# Shaping a minibinder for a Streptomyces protein

The target, a hypothetical protein from Streptomyces (possibly just one domain of it): MSLNGPAIRATVFLSEGDTWQGRPLHDEIIRRARQRGLAGATLSRGTEGFGRPSALHTDRLLSFSDDLPLVITIIDVEDRLRSFLAGAEHLLADCLVVLDEVHAFRIAGDGDG

The starting design, an 89-residue minibinder: SNSSSKDKPTLGIIAYDKDGNIVNIPLYELEPIPDIYKELLKEFQKREDDMKAKGIVKVNAYYYDPVKDELWKYEFDVNKGTMKQTQLR

This is the structural model for those sequences.
Amino acid sequence: MSLNGPAIRATVFLSEGDTWQGRPLHDEIIRRARQRGLAGATLSRGTEGFGRPSALHTDRLLSFSDDLPLVITIIDVEDRLRSFLAGAEHLLADCLVVLDEVHAFRIAGDGDG
Amino acid sequence: SNSSSKDKPTLGIIAYDKDGNIVNIPLYELEPIPDIYKELLKEFQKREDDMKAKGIVKVNAYYYDPVKDELWKYEFDVNKGTMKQTQLR
């Protein structure tokens, strides 16, 4: 499937230590996105932090400090993306999921199929 | 620790270098902050030199307030030291 024009980007915030049925949650989300043939799904890992903001207080970080923060970015046309998110609701129940409108196009290559 | 987080805001932060690579993704549960825009701007401006040294050019922050059911996006331009906010929900 080739994206050219309006699309939706889902940004899913999670942690490396999150699991689904004993497996890493991020692996399951990516596997399902691939199985549905979504146009794009990318896992990004934090490399460095700039610490806790001194002006922003938290009672705790979300997990024990060993978990690396992760972001999964998923892009497709709105109907396909929303259908994917609905089918994965139980995986995503405790994740912050942000939807943005984007304009997608593919630079020359074999990506039109 | 306390597990009652359904009424607490969530803050997700993504920093990008000039090539679009993600550099930092902290996720926080927060106490409510009366003026989140002002506090984020102050924090990001304080860290401008460190961010530039790491090659960071843009920071997106997403703030979800579960009491108001509001989701806000804050886009900080590291080189200009300015930020804009957009309500997403």

The target's site combines strands and loops. The strands supply Phe13, Leu14, Ser44, Arg45, Pro69 to Val71 and Val98, while the loops contribute Gly46, Thr47, the stretch from Gly49 to Leu56, Leu61, Leu62 and Leu96.

All structures and binding outcomes here come from computation, and none has been measured. Each candidate makes substitutions in the best binder so far, called the working design, and is compared with it.

## 1. Val23 to Lys, Asn24 to Asp

Both positions lie in the binder's second strand. The starting design has no reliable docked position, so their original contacts are unknown. Is this pair an upgrade?

Prediction: Yes, it's an upgrade. The backbone of Lys23 hydrogen bonds to target Thr47, while Asp24 rests against target Gly49 and Phe50 and bonds to the Phe50 backbone. These links probably help locate the strand, though neither substitution can take sole credit. This becomes the working design.

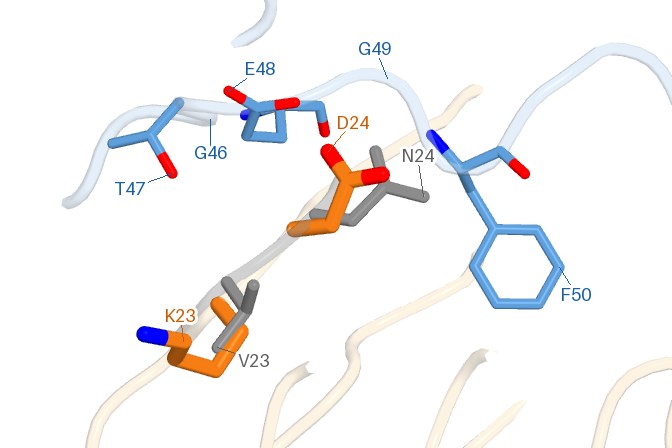
Val23 to Lys and Asn24 to Asp near target Thr47, Gly49 and Phe50, with old side chains gray, new ones orange and target residues blue. Here and below, any dashes link polar atoms that lie close in one sampled model; a bond that most other predictions lack is treated as absent in the text.

## 2. Ile25 to Gln, Lys46 to Met

Ile25, in the second strand, nestles among target Phe13, Ser44 to Gly46, Leu70 and Val71. Lys46, in the second helix, hydrogen bonds to target Ser54. Does the candidate gain or lose affinity?

Prediction: Neither; affinity is conserved. Gln25 gives up Phe13 but bonds to the backbone of target Ser44, Gly46 and Pro69, and Met46 meets target Ala55. The polar bonds may offset lost hydrophobic contact. The working design stands.

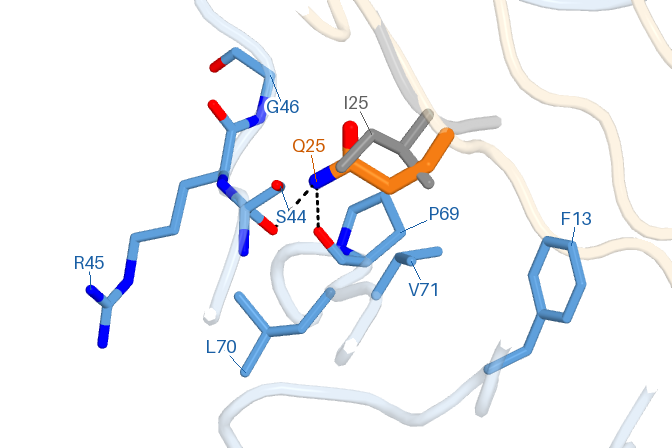
Ile25 to Gln among target Phe13, Ser44, Gly46, Pro69 and Val71.

## 3. Ile22 to Phe

Ile22, in a binder loop, only grazes target Ser44. Would Phe be a gain or a loss for binding?

Prediction: A loss. The binder no longer docks convincingly. The ring may be too bulky here, but there is no dependable structure to check. Ile22 stays.

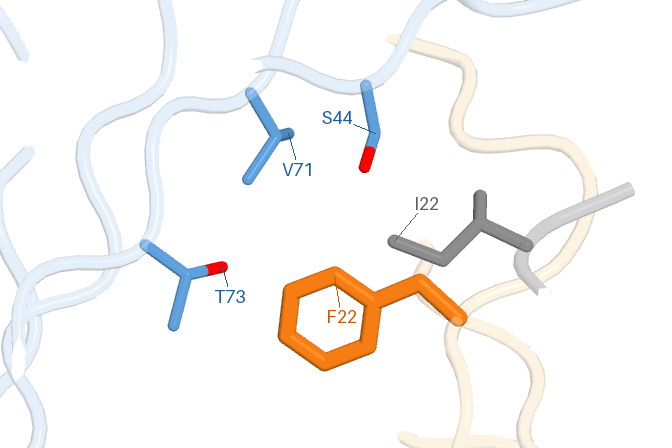
Ile22 to Phe near target Ser44, Val71 and Thr73.

## 4. Glu29 to Lys

Glu29, in the second strand, makes backbone hydrogen bonds with target Asp59 and Arg60 and touches Leu62. Its charge pairs with Arg60 but sits close to the negative Asp59. Does Lys outperform it?

Prediction: No, they perform alike. Lys29 pairs its backbone with target Leu62, and binder Glu31 and Pro32 take over bonding to Arg60. The target loop seems able to swap partners at little cost. The substitution is set aside.

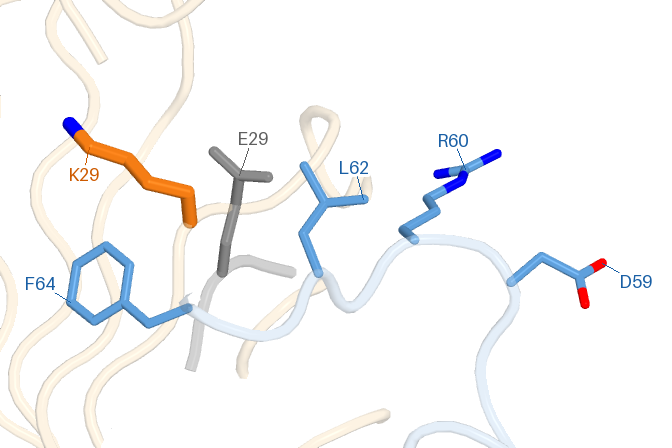
Glu29 to Lys beside target Asp59, Arg60 and Leu62.

## 5. Glu31 to Asp, Glu43 to Lys, Arg47 to Trp

Glu31, in a binder loop, lies near the like-charged target Asp59. In the second helix, Glu43 touches target Pro53, and Arg47 leans on target Phe50 while bonding to the backbone of Phe50 and Arg52. What happens to affinity?

Prediction: Affinity decreases. No trustworthy complex emerges. A crowding Trp or the charge reversal at 43 could be responsible, but the effects cannot be separated. None is kept.

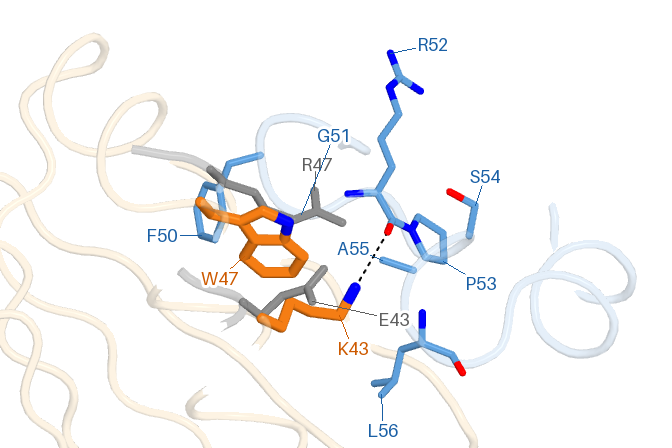
Arg47 to Trp and Glu43 to Lys along target Phe50 to Leu56.

## 6. Pro26 to Gly

Pro26 sits within the second strand and just brushes target Phe50. Does Gly help, hurt or make no difference?

Prediction: It helps, by a large margin. Gly26 itself only skims target Phe13, Phe50 and Pro69. Elsewhere, binder Ala15 gains contact with Phe50, Ile22 with target Ser44 and Lys8 with target Leu62, although Lys23 loses its bond to Thr47. Proline constrains the backbone and lacks an amide hydrogen, so removing it plausibly lets the strand settle closer. Gly26 joins the working design.

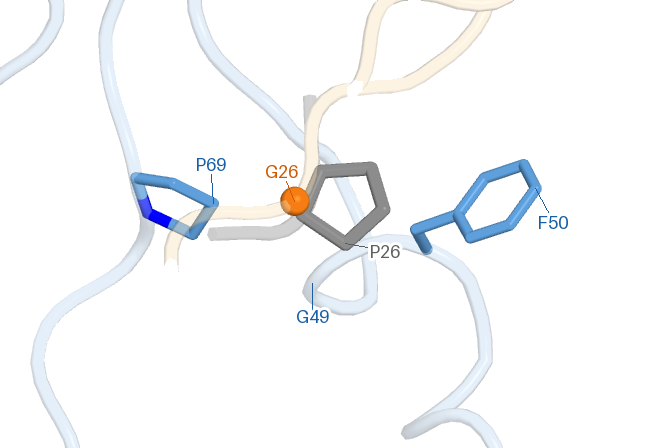
Pro26 to Gly near target Gly49, Phe50 and Pro69.

## 7. Leu30 to Phe, Glu31 to Arg, Lys54 to Gln

In the binder's loop, Leu30 lightly touches target Leu56, Arg60 and Leu62, and Glu31 lies against Arg60. Lys54, in the second helix, forms a salt bridge with target Glu48. Is this trio an upgrade?

Prediction: No, it's a sideways move. Phe30 contacts target Leu56, Arg60 and Leu61, and Arg31 bonds to the Asp59 and Arg60 backbone, while Gln54 has no lasting partner. The gains may balance the lost salt bridge, or neither may matter much. Nothing carries forward.

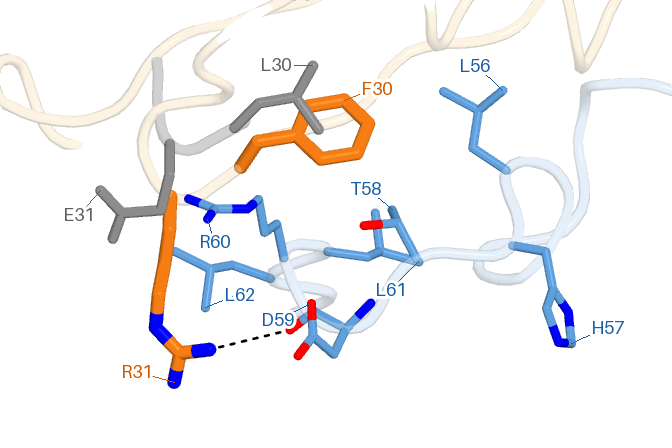
Leu30 to Phe and Glu31 to Arg along target Leu56 to Leu62.

## 8. Glu29 to Lys, Lys42 to His, Arg47 to Gly

Glu29 now touches target Leu62 and pairs with its backbone. In the second helix, Lys42 has no regular target contact, while Arg47 rests on target Phe50 and bonds to its backbone. Does this candidate gain or lose affinity?

Prediction: It gains affinity. Lys29 still touches Leu62, His42 grazes target Ser54 and Gly47 makes no consistent contact. The new interactions lie elsewhere: binder Leu11 meets target Pro53, Ile13 meets target Gly51, and Asp24 bonds to target Thr47. Removing the long Arg may let the target loop reach the first strand, though no candidate tests that alone. All three substitutions enter the working design.

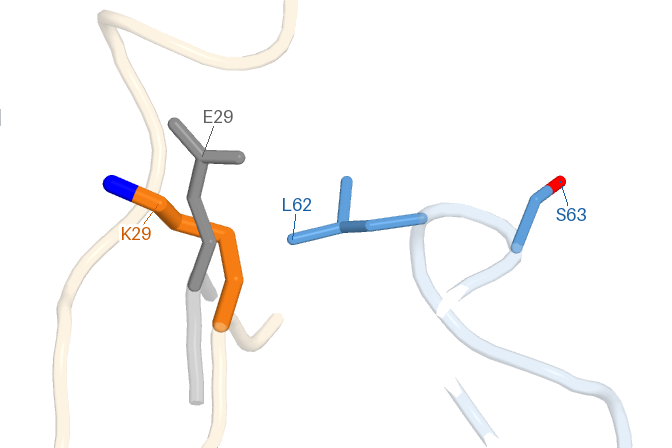
Glu29 to Lys beside target Leu62 and Ser63.

## 9. Gly12 to Val

Gly12, in the first strand, is in faint contact with target Phe13 and Leu96. Would Val be a gain or a loss?

Prediction: A large loss. Val12 presses against Phe13, but its binder neighbors come away: Thr10 from target Leu96, Leu11 from Pro53 and Ile13 from Gly51. The branched side chain probably props the surfaces apart. Gly12 stays.

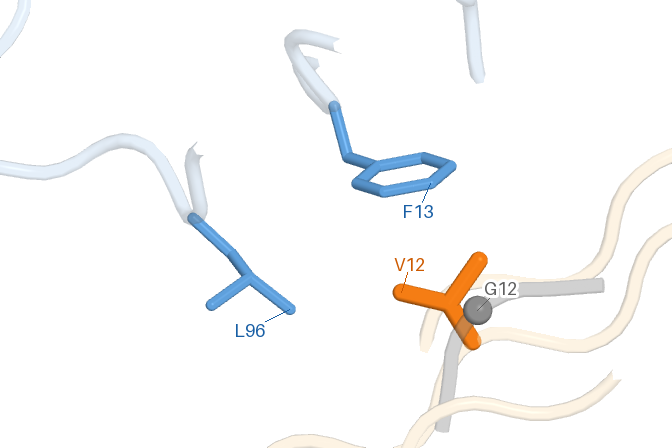
Gly12 to Val facing target Phe13 and Leu96.

## 10. Phe44 to Thr

Phe44, in the second helix, just reaches target Gly51. Does Thr outperform it?

Prediction: No, they perform alike. Thr44 has no persistent target contact, and binder Met51 loses touch with target Phe50. Both contacts appear dispensable. The working design is unchanged.

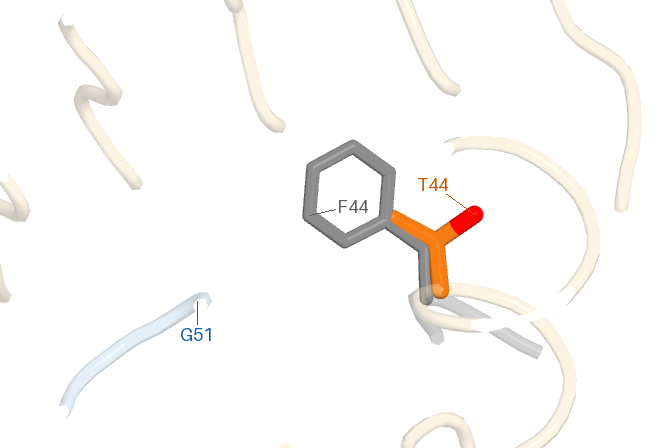
Phe44 to Thr near target Gly51.

## 11. Gly26 to Met, Glu43 to Met, Met51 to Leu

Gly26 skims target Phe13, Phe50 and Pro69. On the second helix, Glu43 brushes target Arg52 and Ser54, and Met51 rests on Phe50. How does affinity respond?

Prediction: Affinity decreases. Met43 engages target Pro53, Ala55 and Leu56, but Met26 makes only light contacts and Leu51 disengages. Binder Leu11, Ile13 and Asp24 lose their packing against target Pro53, Gly51 and Phe50. The added side chains may displace that loop. The candidate is dropped.

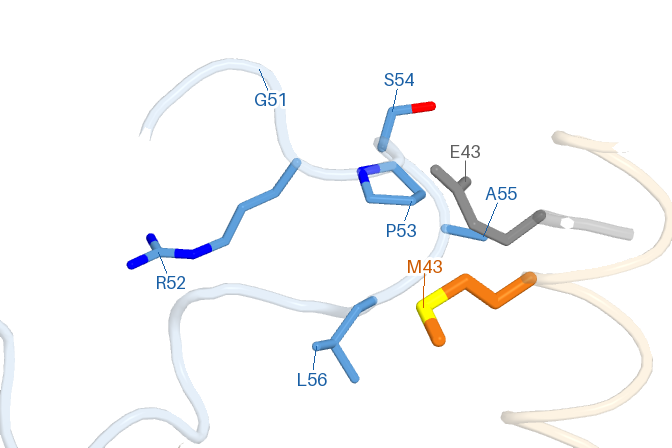
Glu43 to Met beside target Gly51 to Leu56.

## 12. Lys29 to Ile, Leu30 to Phe, Glu39 to Arg

Lys29 touches target Leu62, Leu30 touches target Leu56, and Glu39, in the second helix, grazes target Ser54 and Ala55. Do the substitutions help, hurt or make no difference?

Prediction: They hurt. Ile29 pairs with the backbone of target Leu62 and Ser63, Phe30 meets Thr58, Arg60 and Leu61, and Arg39 bonds to Thr58. Yet binder Leu11 and Ile13 again lose Pro53 and Gly51. Gripping the far end of the target loop seems a poor trade for its near end. None is adopted.

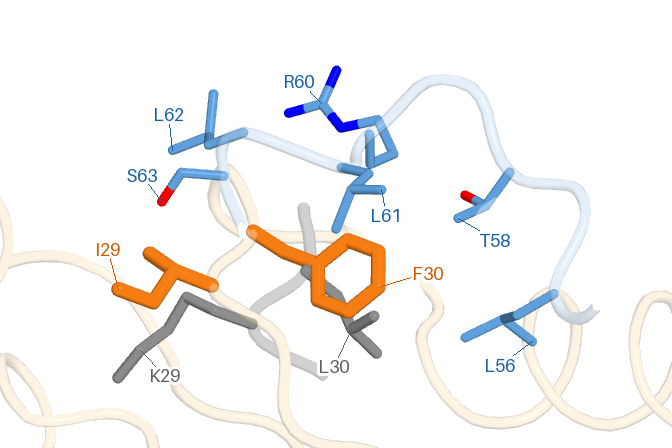
Lys29 to Ile and Leu30 to Phe near target Leu56, Arg60, Leu61 and Leu62.

## 13. Asp24 to Met, Glu39 to Tyr

Asp24 hydrogen bonds to target Thr47, including its backbone, and lies against Phe50. Glu39 sits loosely by target Ser54 and Ala55. Is this pair an upgrade?

Prediction: No, it's a downgrade. Met24 keeps Phe50 but loses the Thr47 bonds, and Tyr39 reaches target Leu56. The first strand also lets go of Pro53 and Gly51. Losing a polar anchor is a likely cost, though Tyr39 may contribute. Both are discarded.

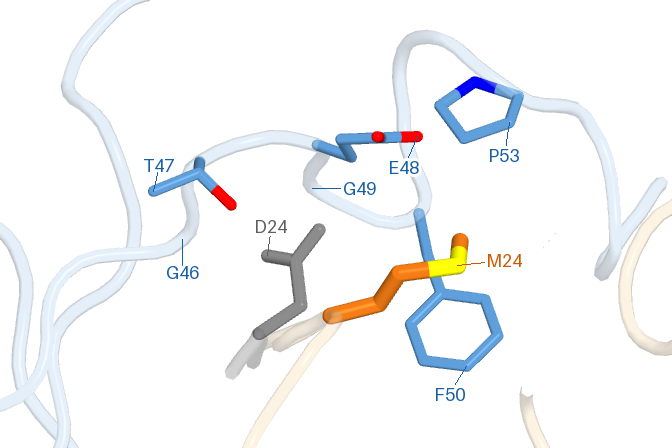
Asp24 to Met beside target Thr47 and Phe50.

## 14. Leu11 to Ala, Glu39 to Phe

Leu11, in the first strand, supports target Pro53, while Glu39 lightly meets target Ser54 and Ala55. Does the candidate gain or lose affinity?

Prediction: It loses affinity. The binder shifts on the target, leaving Ala11 just touching target Leu96 and Phe39 against Thr58 and Arg60. Binder Asp24 loses Thr47, and Ile13 loses Gly51. Ala is probably too short to hold Pro53, and Phe39 may favor the shifted position. The working design stands.

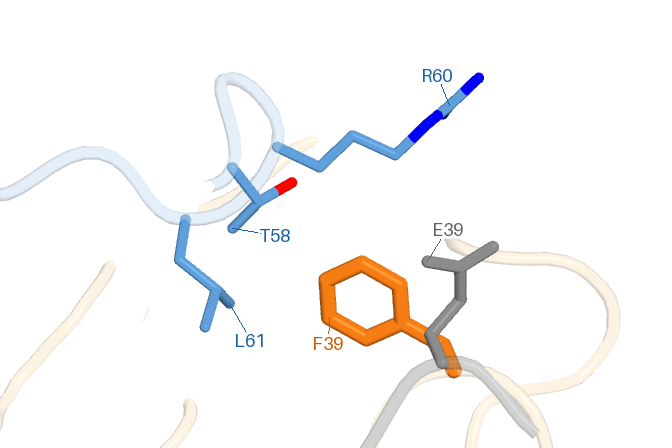
Glu39 to Phe near target Thr58, Arg60 and Leu61, with the old binder laid onto the new pose.

## 15. Leu27 to Ile, Glu39 to Asp, Met51 to Tyr

Leu27, in the second strand, covers target Phe13 and Leu14. Glu39 is at the fringe of target Ser54 and Ala55, and Met51 touches target Phe50. Would this set be a gain or a loss?

Prediction: A loss. Ile27 keeps its partners and adds target Pro69, Asp39 meets Leu56, and Tyr51 stays on Phe50. These local contacts do not explain the decline, which coincides with binder Leu11 and Ile13 releasing Pro53 and Gly51. Nothing is kept.

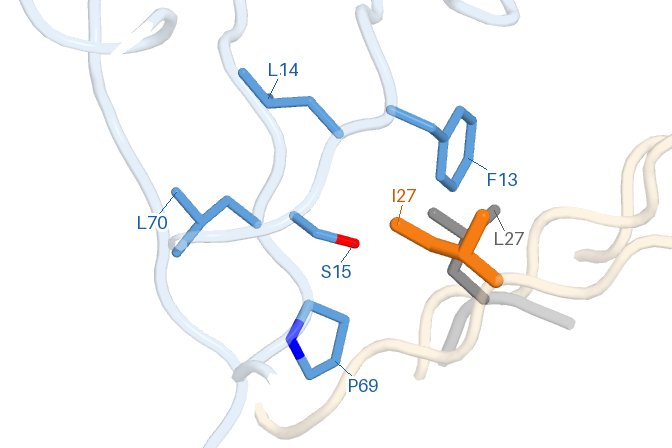
Leu27 to Ile against target Phe13, Leu14 and Pro69.

## 16. Ile14 to Val, Asp24 to Gln, Leu27 to Met

Ile14, in the first strand, spans target Phe13 and Val71. Asp24 bonds to target Thr47, and Leu27 lies on target Phe13 and Leu14. Does this candidate outperform the working design?

Prediction: No, it underperforms badly. The shorter Val14 loses Val71, Gln24 bonds to target Glu48 instead of Thr47, and Met27 keeps the old contacts. The first strand also slips from target Leu96, Pro53 and Gly51. Weakening hydrophobic and polar anchors together may explain the size of the drop. The set is rejected.

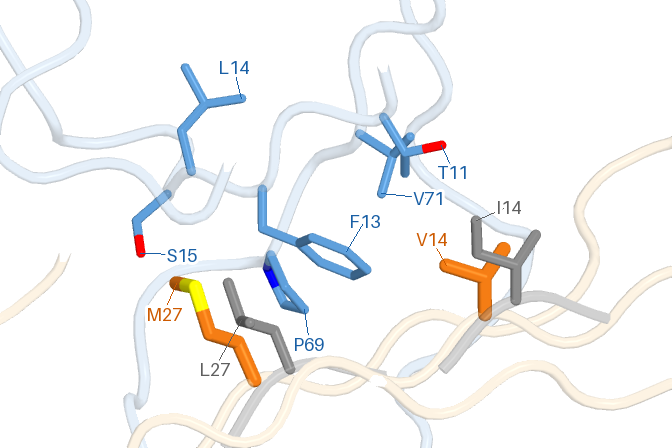
Leu27 to Met and Ile14 to Val near target Phe13, Leu14 and Val71.

## 17. Ile14 to Glu, Ile25 to Trp

Both isoleucines contact target Phe13 and Val71, and Ile25 also reaches Ser44 to Gly46, Pro69 and Leu70. What is the effect on affinity?

Prediction: Affinity decreases sharply. The binder finds no credible docked position. Glu would put a charge on a hydrophobic patch, and Trp may overfill a snug space, so either could be to blame. Both isoleucines stay.

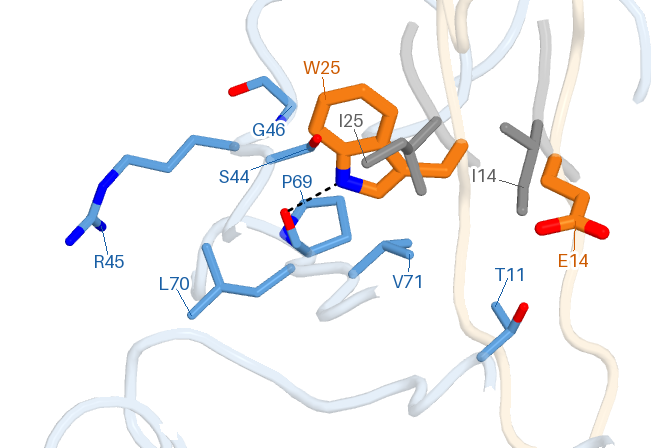
Ile25 to Trp and Ile14 to Glu near target Ser44 to Gly46 and Pro69 to Val71.

## 18. Glu43 to Leu

Glu43, on the second helix, makes glancing contact with target Arg52 and Ser54. Does Leu help, hurt or make no difference?

Prediction: It hurts. Leu43 finds target Leu56, and binder Leu30 and Glu31 gain contacts with target Arg60 to Leu62. Meanwhile, binder Leu11, Ile13 and Tyr28 lose Pro53, Gly51 and Arg52. This echoes Met43, suggesting that a hydrophobic side chain here draws the target loop into a less favorable arrangement. Glu43 stays.

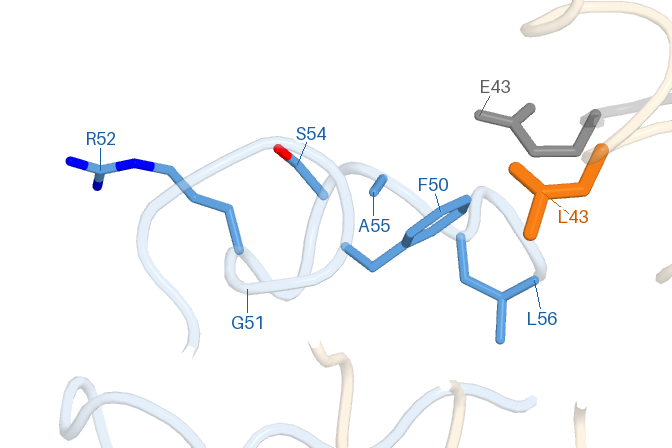
Glu43 to Leu beside target Arg52, Ser54 and Leu56.

## 19. Ala15 to Gly, Asp24 to Asn, Ile25 to Phe

Ala15, in the first strand, touches target Phe50. Asp24 bonds to target Thr47, and Ile25 fits between target Phe13, Ser44 to Gly46 and Pro69 to Val71. Is this trio an upgrade?

Prediction: No, it's a large downgrade. Gly15 hardly reaches Phe50, Asn24 lacks the Thr47 bonds, and Phe25 loses Phe13 while pairing with the Phe50 backbone. The first strand again parts from Pro53 and Gly51. Several anchors weaken at once, so no single cause stands out. None carries forward.

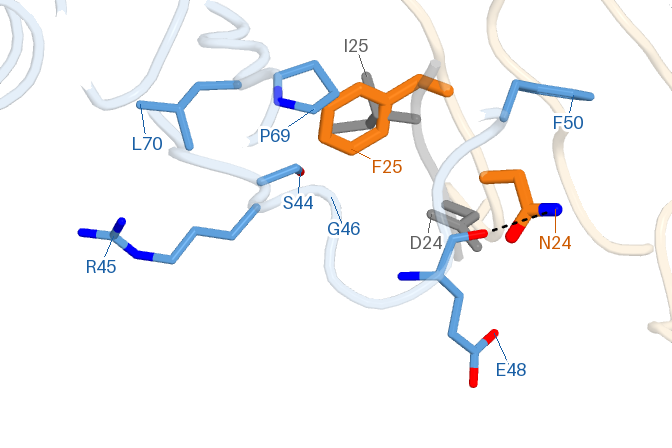
Ile25 to Phe and Asp24 to Asn near target Ser44, Gly46, Phe50 and Pro69.

## The final design

The best design overall is candidate 8: SNSSSKDKPTLGIIAYDKDGNIKDIGLYKLEPIPDIYKELLHEFQKGEDDMKAKGIVKVNAYYYDPVKDELWKYEFDVNKGTMKQTQLR

It carries Val23 to Lys, Asn24 to Asp, Pro26 to Gly, Glu29 to Lys, Lys42 to His and Arg47 to Gly. It is predicted to bind far better than the start, with a confidently modelled interface.

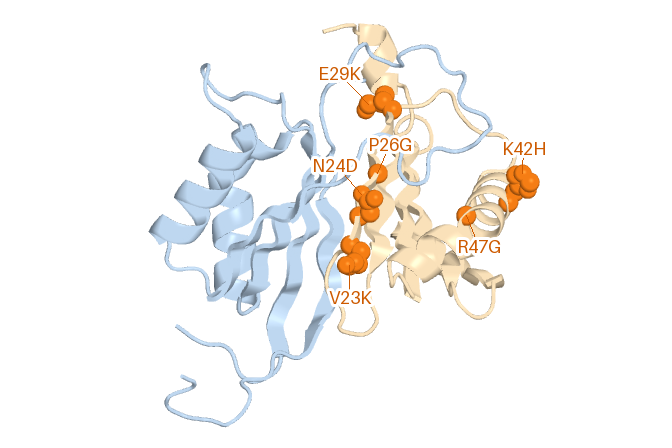
The final complex, with the target pale blue, the binder pale orange and side chains that differ from the start as orange spheres.

## What this target wants

The predictions favor hydrophobic side chains of moderate size over the target's strands. Binder Ile14, Ile25 and Leu27 surround target Phe13 and reach Val71 and Leu14, with Tyr62 covering Phe13 and Val98. Position 25 also tolerates Gln, while candidates with an aromatic ring there do poorly.

They also favor holding the target loop from Thr47 to Pro53. Binder Asp24 supplies hydrogen bonds to Thr47, Tyr28 bonds to the Gly49 and Phe50 backbone, and Ala15, Ile13 and Leu11 provide nonpolar support for Phe50, Gly51 and Pro53. Losing the Gly51 and Pro53 contacts repeatedly accompanies weaker predicted binding, even when new contacts form farther along the loop.

Finally, the predictions favor leaving room, with Gly at binder positions 12 and 26 and, less certainly, 47. They argue against Val at 12, Pro at 26, Phe at 22 and Leu at 43. Every candidate that changes Glu39 or Asp24 also falls behind, although always in the company of other substitutions.